Engineer: The target is a CdiI immunity protein domain-containing protein from Mycolicibacterium.

Target sequence: MSEDSVSYAIQQFFGGNFHQDWDLEAENWQSVIDNYAVGKGPSRLHALAQDIDDLRQMHGEDELKVLMPRRAHAAYNPRPITYKEWLGLVADRLRGHAAAIEGGAAH

Starting nanobody, numbered sequentially along the chain: QVQLVESGGGSAQPGGSLRLSCAVSGSLNSSNIMGWFRQAPGKQRELVARIASNGRYTNYADSVKGRFTISRDNGWNTVYLQSNSLKPEDSAVYYCNVVQFSLDSSEPSVYWGQGTQVTVSS

Analyst: All structures and binding changes here are computed predictions, not observations.

Engineer: Any binding penalty from p.Ile33Phe, p.Arg56Tyr and p.Phe101Ala in the nanobody?

Analyst: Yes, a large predicted penalty, with no reliable placement on the target. In the starting binder, Ile33 of CDR1 rests against target Val38, Arg56 of CDR2 grazes target Glu25, and Phe101 of CDR3 covers target Arg93, Gly96 and His97. Alanine probably leaves that helical patch exposed, but the changes cannot be separated.

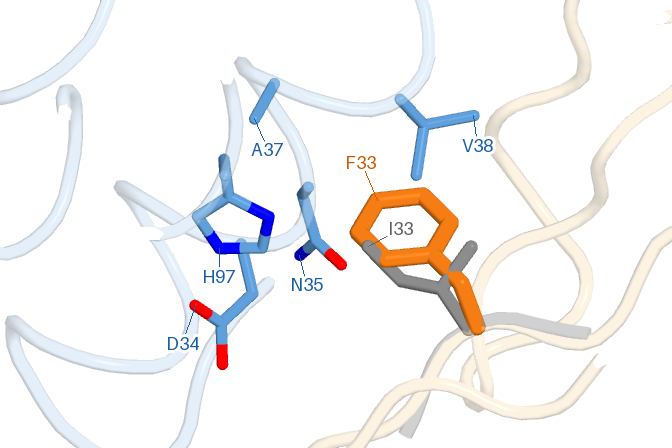
Binder p.Ile33Phe overlaid on the earlier pose near target Val38 and His97, with the old side chain gray, the new orange and target residues blue. Only one of the repeated predictions is pictured each time, with dashes for its possible hydrogen bonds; the description keeps to bonds found in a majority of the models.

Engineer: Could p.Arg50Leu, p.Asn59Lys and p.Phe101Trp give the binder a tighter hold?

Analyst: No, the predicted hold is far looser and the pose uncertain. In CDR2, Arg50 originally touches target Val38 and Ile101, while Asn59 hydrogen-bonds to the target Val38 backbone. Lysine may not reproduce that bond, and tryptophan may crowd the patch phenylalanine covers.

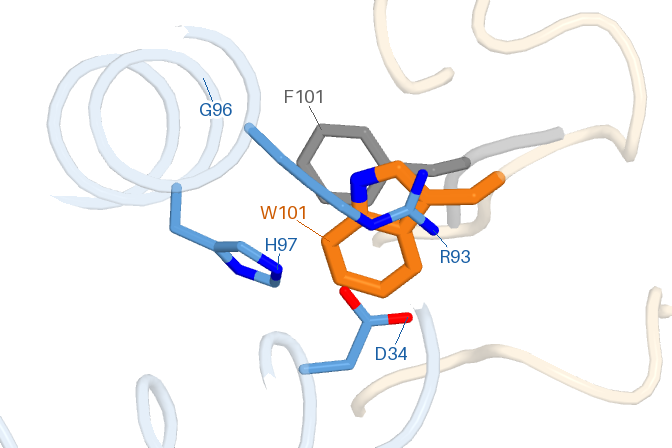
Binder p.Phe101Trp overlaid on the earlier pose beside target Arg93, Gly96 and His97.

Engineer: How would you characterise the impact of p.Ser31Asn, p.Arg56Lys and p.Ser109Tyr on the bound state?

Analyst: It is strongly destabilised in the prediction, and no dependable pose emerges. Binder Arg56 and Ser109 have little or no contact to lose, but binder Ser31 hydrogen-bonds to target Asp34. Asparagine may fit that short link poorly.

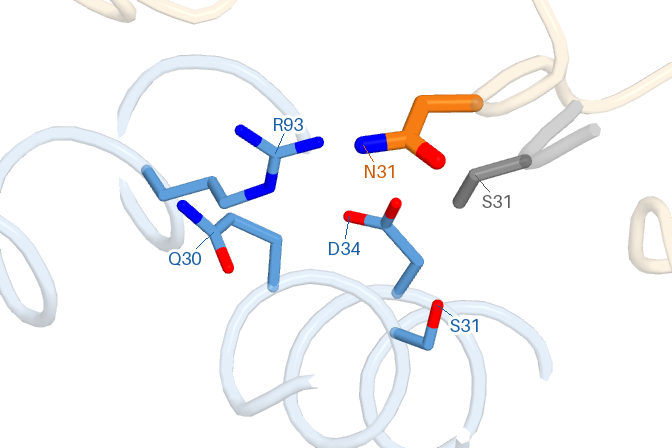
Binder p.Ser31Asn near target Ser31 and Asp34.

Engineer: How should the p.Asn59Arg and p.Pro108Asp variant rank against the starting design?

Analyst: Far below it in predicted binding, without a settled pose. Arginine replaces the amide bonded to the target backbone. Aspartate brings charge where CDR3's Pro108 lies against target Gly96, and burying a charge is usually costly.

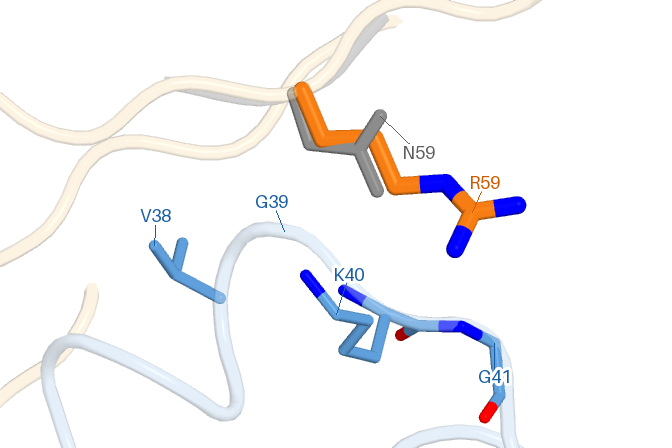
Binder p.Asn59Arg near target Val38, Gly39 and Lys40.

Engineer: Any binding penalty from p.Arg50Tyr, p.Ala52Ser and p.Phe101Ile?

Analyst: None; it's a large predicted bonus, and this becomes the best design so far. Tyr50 keeps the contact with target Ile101 but gives up target Val38, which Ser52 only brushes. The binder's Ile101 covers the same patch as phenylalanine and adds a backbone hydrogen bond to target Arg93. Framework Gln39 and Arg45 gain bonds to target His107. The smaller hydrophobic side chain may let CDR3 sit closer, though the credit belongs to the set.

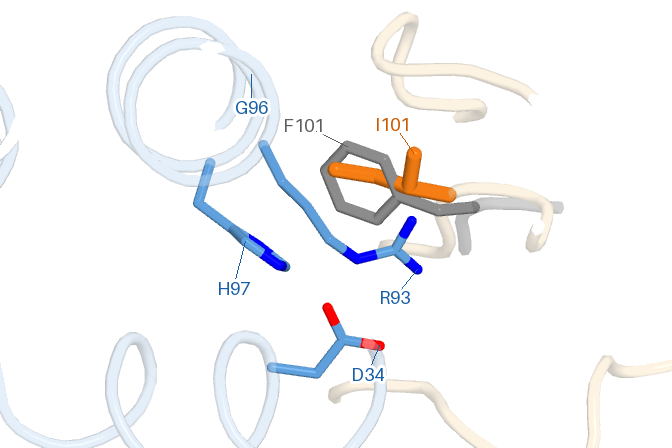
Binder p.Phe101Ile beside target Arg93, Gly96 and His97.

Engineer: Could p.Ser52Ala and p.Arg56Lys tighten that design's hold?

Analyst: No, the predicted hold stays similar, so neither is kept. Alanine skims target Asn35 and Val38 just as serine does. Lys56 forms a salt bridge with target Glu25, but binder Asn54 loses its bond to that residue's backbone, perhaps cancelling the gain.

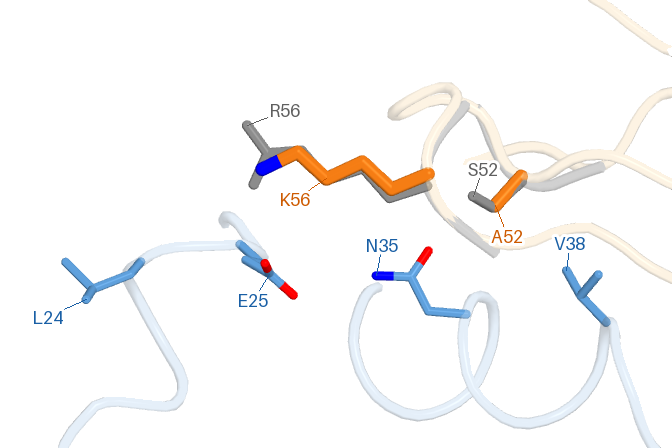
Binder p.Ser52Ala and p.Arg56Lys near target Glu25, Asn35 and Val38.

Engineer: What do p.Ser31Lys, p.Tyr50Ser and p.Ile51Arg do to the bound state?

Analyst: They are predicted to destabilise it severely, leaving the pose unresolved. They remove the hydroxyl bonded to target Asp34 and the ring against target Ile101. Position 51 hardly meets the target and usually faces a nanobody's core, where arginine would fit badly.

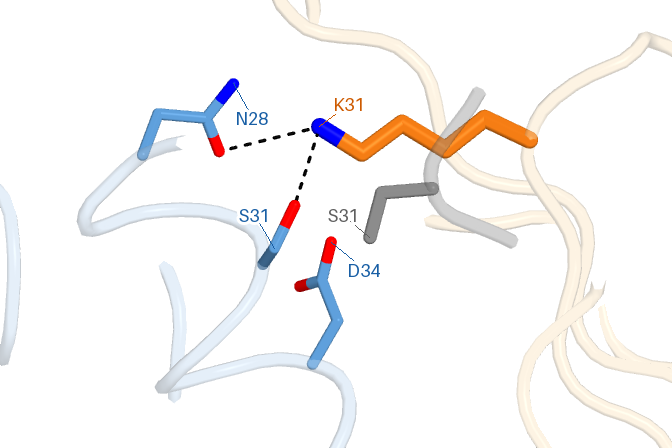
Binder p.Ser31Lys near target Asn28, Ser31 and Asp34.

Engineer: Where does the p.Ser52Met, p.Asn59Tyr and p.Ile101Gln variant rank against the best design so far?

Analyst: Far below, by prediction, with no trustworthy pose. Methionine and tyrosine add bulk around target Val38, and tyrosine removes the amide bonded there. Glutamine puts a polar group where isoleucine covers target Gly96 and His97. Any of these could be responsible.

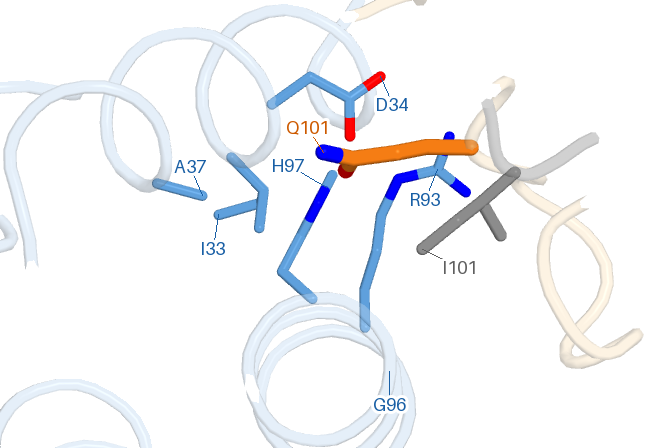
Binder p.Ile101Gln overlaid on the earlier pose near target Arg93, Gly96 and His97.

Engineer: Any binding penalty from p.Arg56Leu, p.Thr58Ser and p.Ser106Asp?

Analyst: Yes, a heavy predicted one, and the binder finds no clear position. Arg56 and Thr58 make only glancing contacts, but CDR3's Ser106 lies against target Asp92. An aspartate there plausibly repels it.

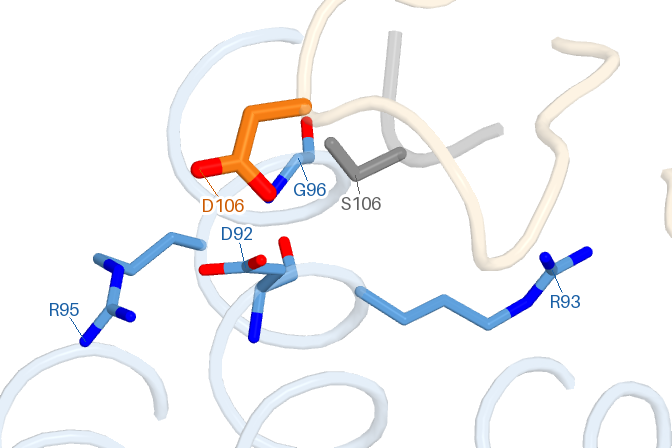
Binder p.Ser106Asp overlaid on the earlier pose near target Asp92 and Arg93.

Engineer: Could p.Ser30Leu, p.Arg56Tyr and p.Tyr57Phe strengthen the hold?

Analyst: No, the modelled hold stays similar, and they are not carried forward. Leu30 trades a hydrogen bond to target Glu27 for simple contact, and Tyr56 makes no lasting contact. Phe57 lies against target Asn35 and Val38 as tyrosine does, suggesting the ring matters more than its hydroxyl.

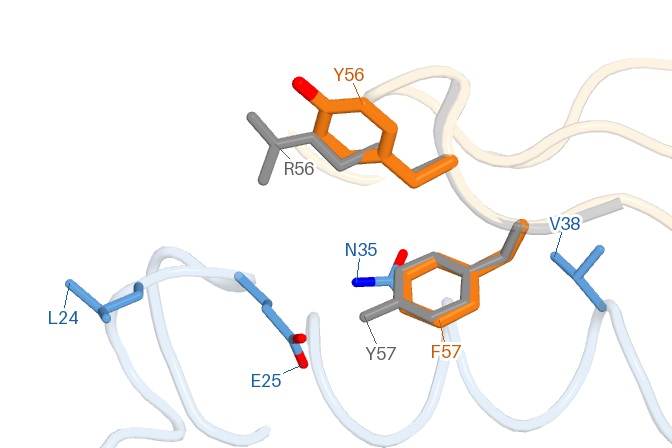
Binder p.Tyr57Phe and p.Arg56Tyr near target Glu25, Asn35 and Val38.

Engineer: How do p.Ser102Gly, p.Leu103Trp and p.Ser106Gly affect the bound state?

Analyst: It is essentially unaltered in the prediction, so these are left behind. Positions 102 and 103 keep their bonds to target Arg93 and Gln30, which use the binder's backbone and so can survive a side-chain swap. Trp103 also reaches target Asn28, but Gly106 eases off target Asp92, and binder Phe37, Gln39 and Asn59 lose interactions.

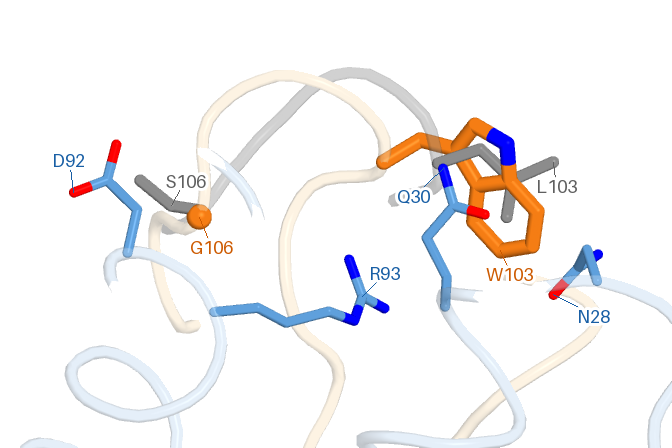
Binder p.Leu103Trp and p.Ser106Gly near target Asn28, Gln30, Asp92 and Arg93.

Engineer: How should the p.Arg56Lys, p.Leu103Asn and p.Pro108Leu variant be ranked?

Analyst: Above the best design so far in predicted binding, and it takes over. Lys56 forms the salt bridge with target Glu25. Asn103 keeps the target Gln30 contacts and adds a hydrogen bond to target Arg93, which leucine's side chain cannot make. Leu108 touches target Ala100, while contacts with target Gly96 and Asp92 fade. Lys56 brings no net gain in its earlier pairing with Ala52, so the CDR3 changes may matter here.

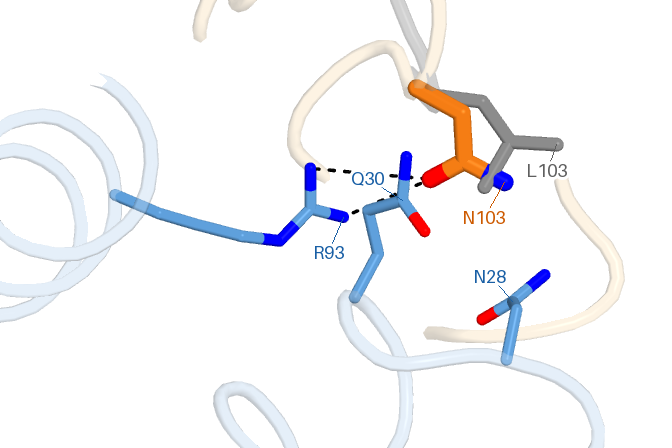
Binder p.Leu103Asn near target Asn28, Gln30 and Arg93.

Engineer: Any binding penalty from p.Asn29Phe and p.Ile51Val?

Analyst: None; it's a predicted bonus, and both join the best design so far. Position 29 has no persistent target contact before or after, and position 51 still just grazes target Val38. The contacts don't explain this gain.

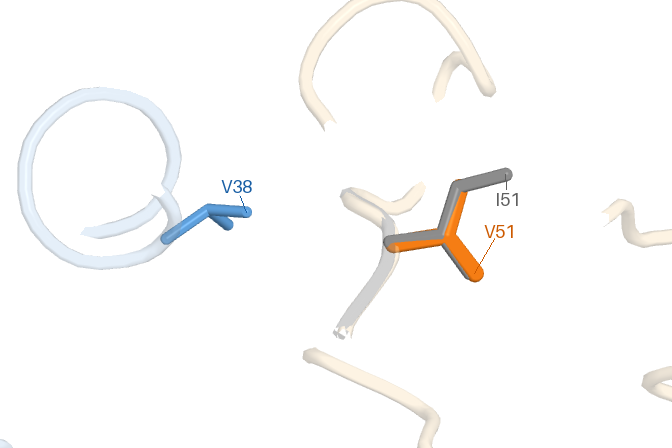
Binder p.Ile51Val near target Val38.

Engineer: Could p.Ser52Ala, p.Tyr57Asn and p.Ile101Phe give a tighter hold?

Analyst: No, a much looser one is predicted. Ala52 sits closer to target Asn35 and Val38, and Phe101 keeps isoleucine's contacts. Asn57 bonds to the target Asn35 backbone, but gives up the ring and the bond to target Glu25 that Tyr57 makes in the current design. The framework bonds to target His107 and Asn103's bond to target Arg93 also go, suggesting a wider shift.

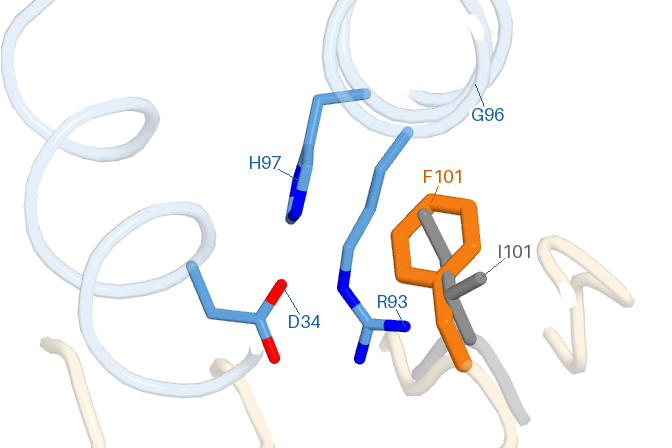
Binder p.Ile101Phe beside target Arg93, Gly96 and His97.

Engineer: What is the impact of p.Tyr50Trp, p.Thr58Gln and p.Leu108Lys on the bound state?

Analyst: The computed complex is greatly destabilised, with no convincing pose. Thr58 is peripheral, but tryptophan may be too large against target Ile101. Lysine brings charge to the nonpolar spot at target Gly96 and Ala100, both of which Leu108 touches in the current design.

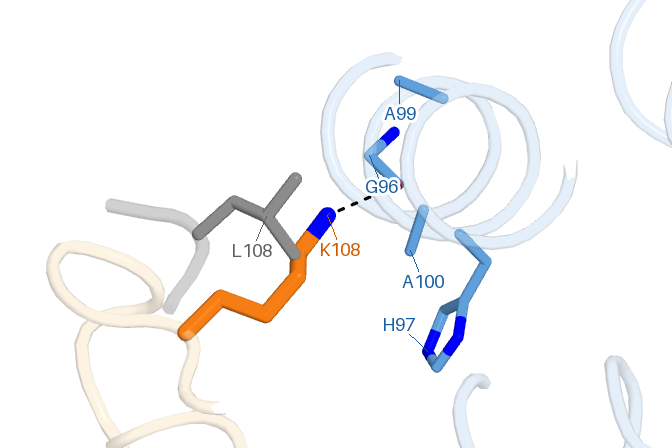
Binder p.Leu108Lys near target Gly96 and Ala100.

Engineer: How does the p.Val51Tyr, p.Ser52Leu and p.Ile101Thr variant compare with the best design so far?

Analyst: It is predicted to fall far below, with its placement uncertain. Two small residues at the edge of target Val38 become bulky and may crowd CDR2. Threonine keeps isoleucine's branching but offers less hydrophobic surface to target Gly96 and His97.

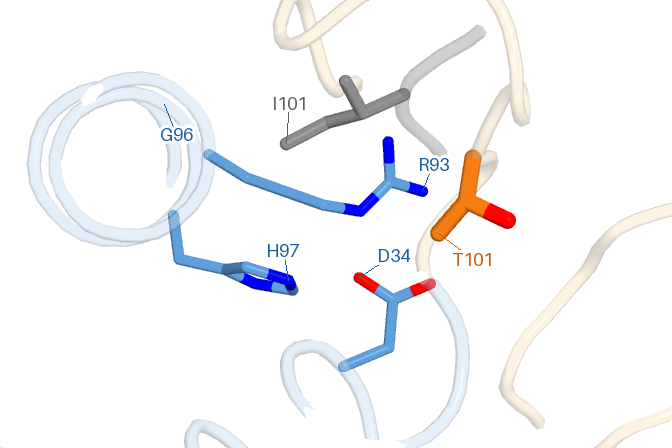
Binder p.Ile101Thr near target Arg93, Gly96 and His97.

Engineer: Any binding penalty from p.Ser52Thr, p.Tyr57Arg and p.Leu108Ile?

Analyst: Yes, a large one in the model. Thr52 meets target Asn35 and Val38 more fully, but Ile108 loses target Ala100. Arg57 swaps the target Glu25 bond for one to the target Asn35 backbone and approaches target Lys40, a likely repulsion. Binder Ser30 and Asn59 lose their hydrogen bonds, and new contacts from binder Ser105 apparently don't compensate.

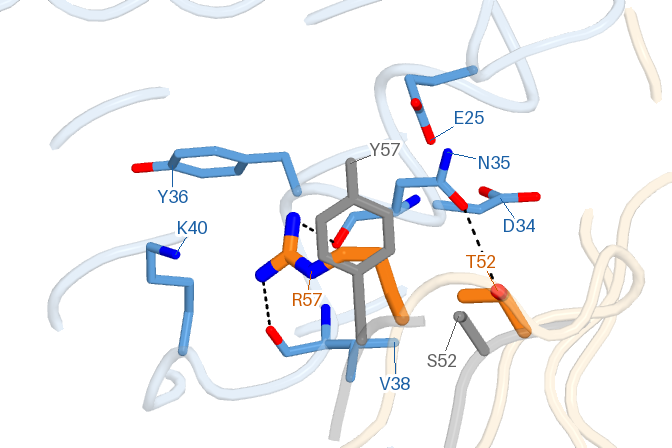
Binder p.Tyr57Arg and p.Ser52Thr near target Glu25, Asn35, Val38 and Lys40.

Engineer: Could p.Ser30Gly, p.Val51Ala and p.Leu108Arg tighten the hold?

Analyst: No, it is expected to loosen greatly. Gly30 loses the bond to target Glu27, while Ala51 still brushes target Val38. Arg108 retains leucine's contacts but carries charge to a nonpolar surface. Binder Ser105 gains contacts, yet Arg45 and Asn103 lose their bonds to target His107 and Arg93 respectively.

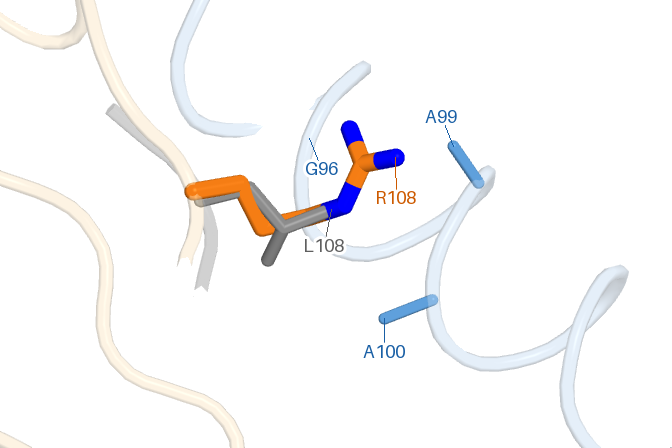
Binder p.Leu108Arg near target Gly96, Ala99 and Ala100.

Engineer: How would you characterise the bound state with p.Asn59Arg and p.Ser106Pro?

Analyst: Strongly destabilised, according to the prediction. Arg59 bonds to the target's backbone at Lys40 instead of Val38 and loses target Gly39. Pro106 touches target Asp92 but may constrain CDR3. The framework bonds to target His107 and Asn103's bond to target Arg93 again disappear.

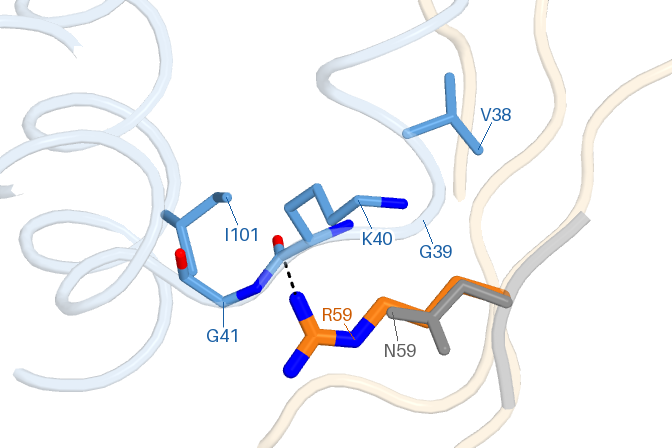
Binder p.Asn59Arg near target Val38, Gly39 and Lys40.

Engineer: Which design is best overall?

Analyst: The one from the step with p.Asn29Phe and p.Ile51Val, which also carries p.Arg50Tyr, p.Ala52Ser, p.Arg56Lys, p.Phe101Ile, p.Leu103Asn and p.Pro108Leu. It is predicted to bind far better than the start, with a confidently modelled interface.

Final sequence: QVQLVESGGGSAQPGGSLRLSCAVSGSLFSSNIMGWFRQAPGKQRELVAYVSSNGKYTNYADSVKGRFTISRDNGWNTVYLQSNSLKPEDSAVYYCNVVQISNDSSELSVYWGQGTQVTVSS

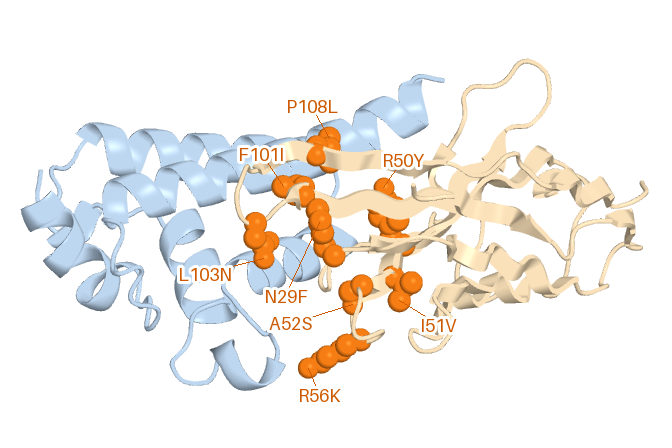
The whole final complex, with the target pale blue, the binder pale orange and side chains that differ from the start as orange spheres.

Engineer: What does this target want from a binder?

Analyst: The predictions favor medium-sized hydrophobic side chains on the target helix bearing Gly96 and Ala100, namely binder Ile101 and Leu108, with Asn103 and the CDR3 backbone bonding to target Arg93. Binder Tyr50 meets target Ile101. Around target Val38, they favor binder Ile33, an aromatic ring at 57, a small residue at 52 and Asn59 for the backbone bond. Binder Ser31 pairs with target Asp34, and Lys56 with target Glu25, though position 56 is more forgiving. Framework Phe37, Gln39, Arg45 and Trp112 hold the stretch around target Gly104 and His107.

Because changes come in groups, the warnings are inferences. The predictions disfavor charge at binder position 108, an acid at 106 facing target Asp92, arginine at 57 near target Lys40, bulk at 52 or 59, and tiny, polar or oversized side chains at 101.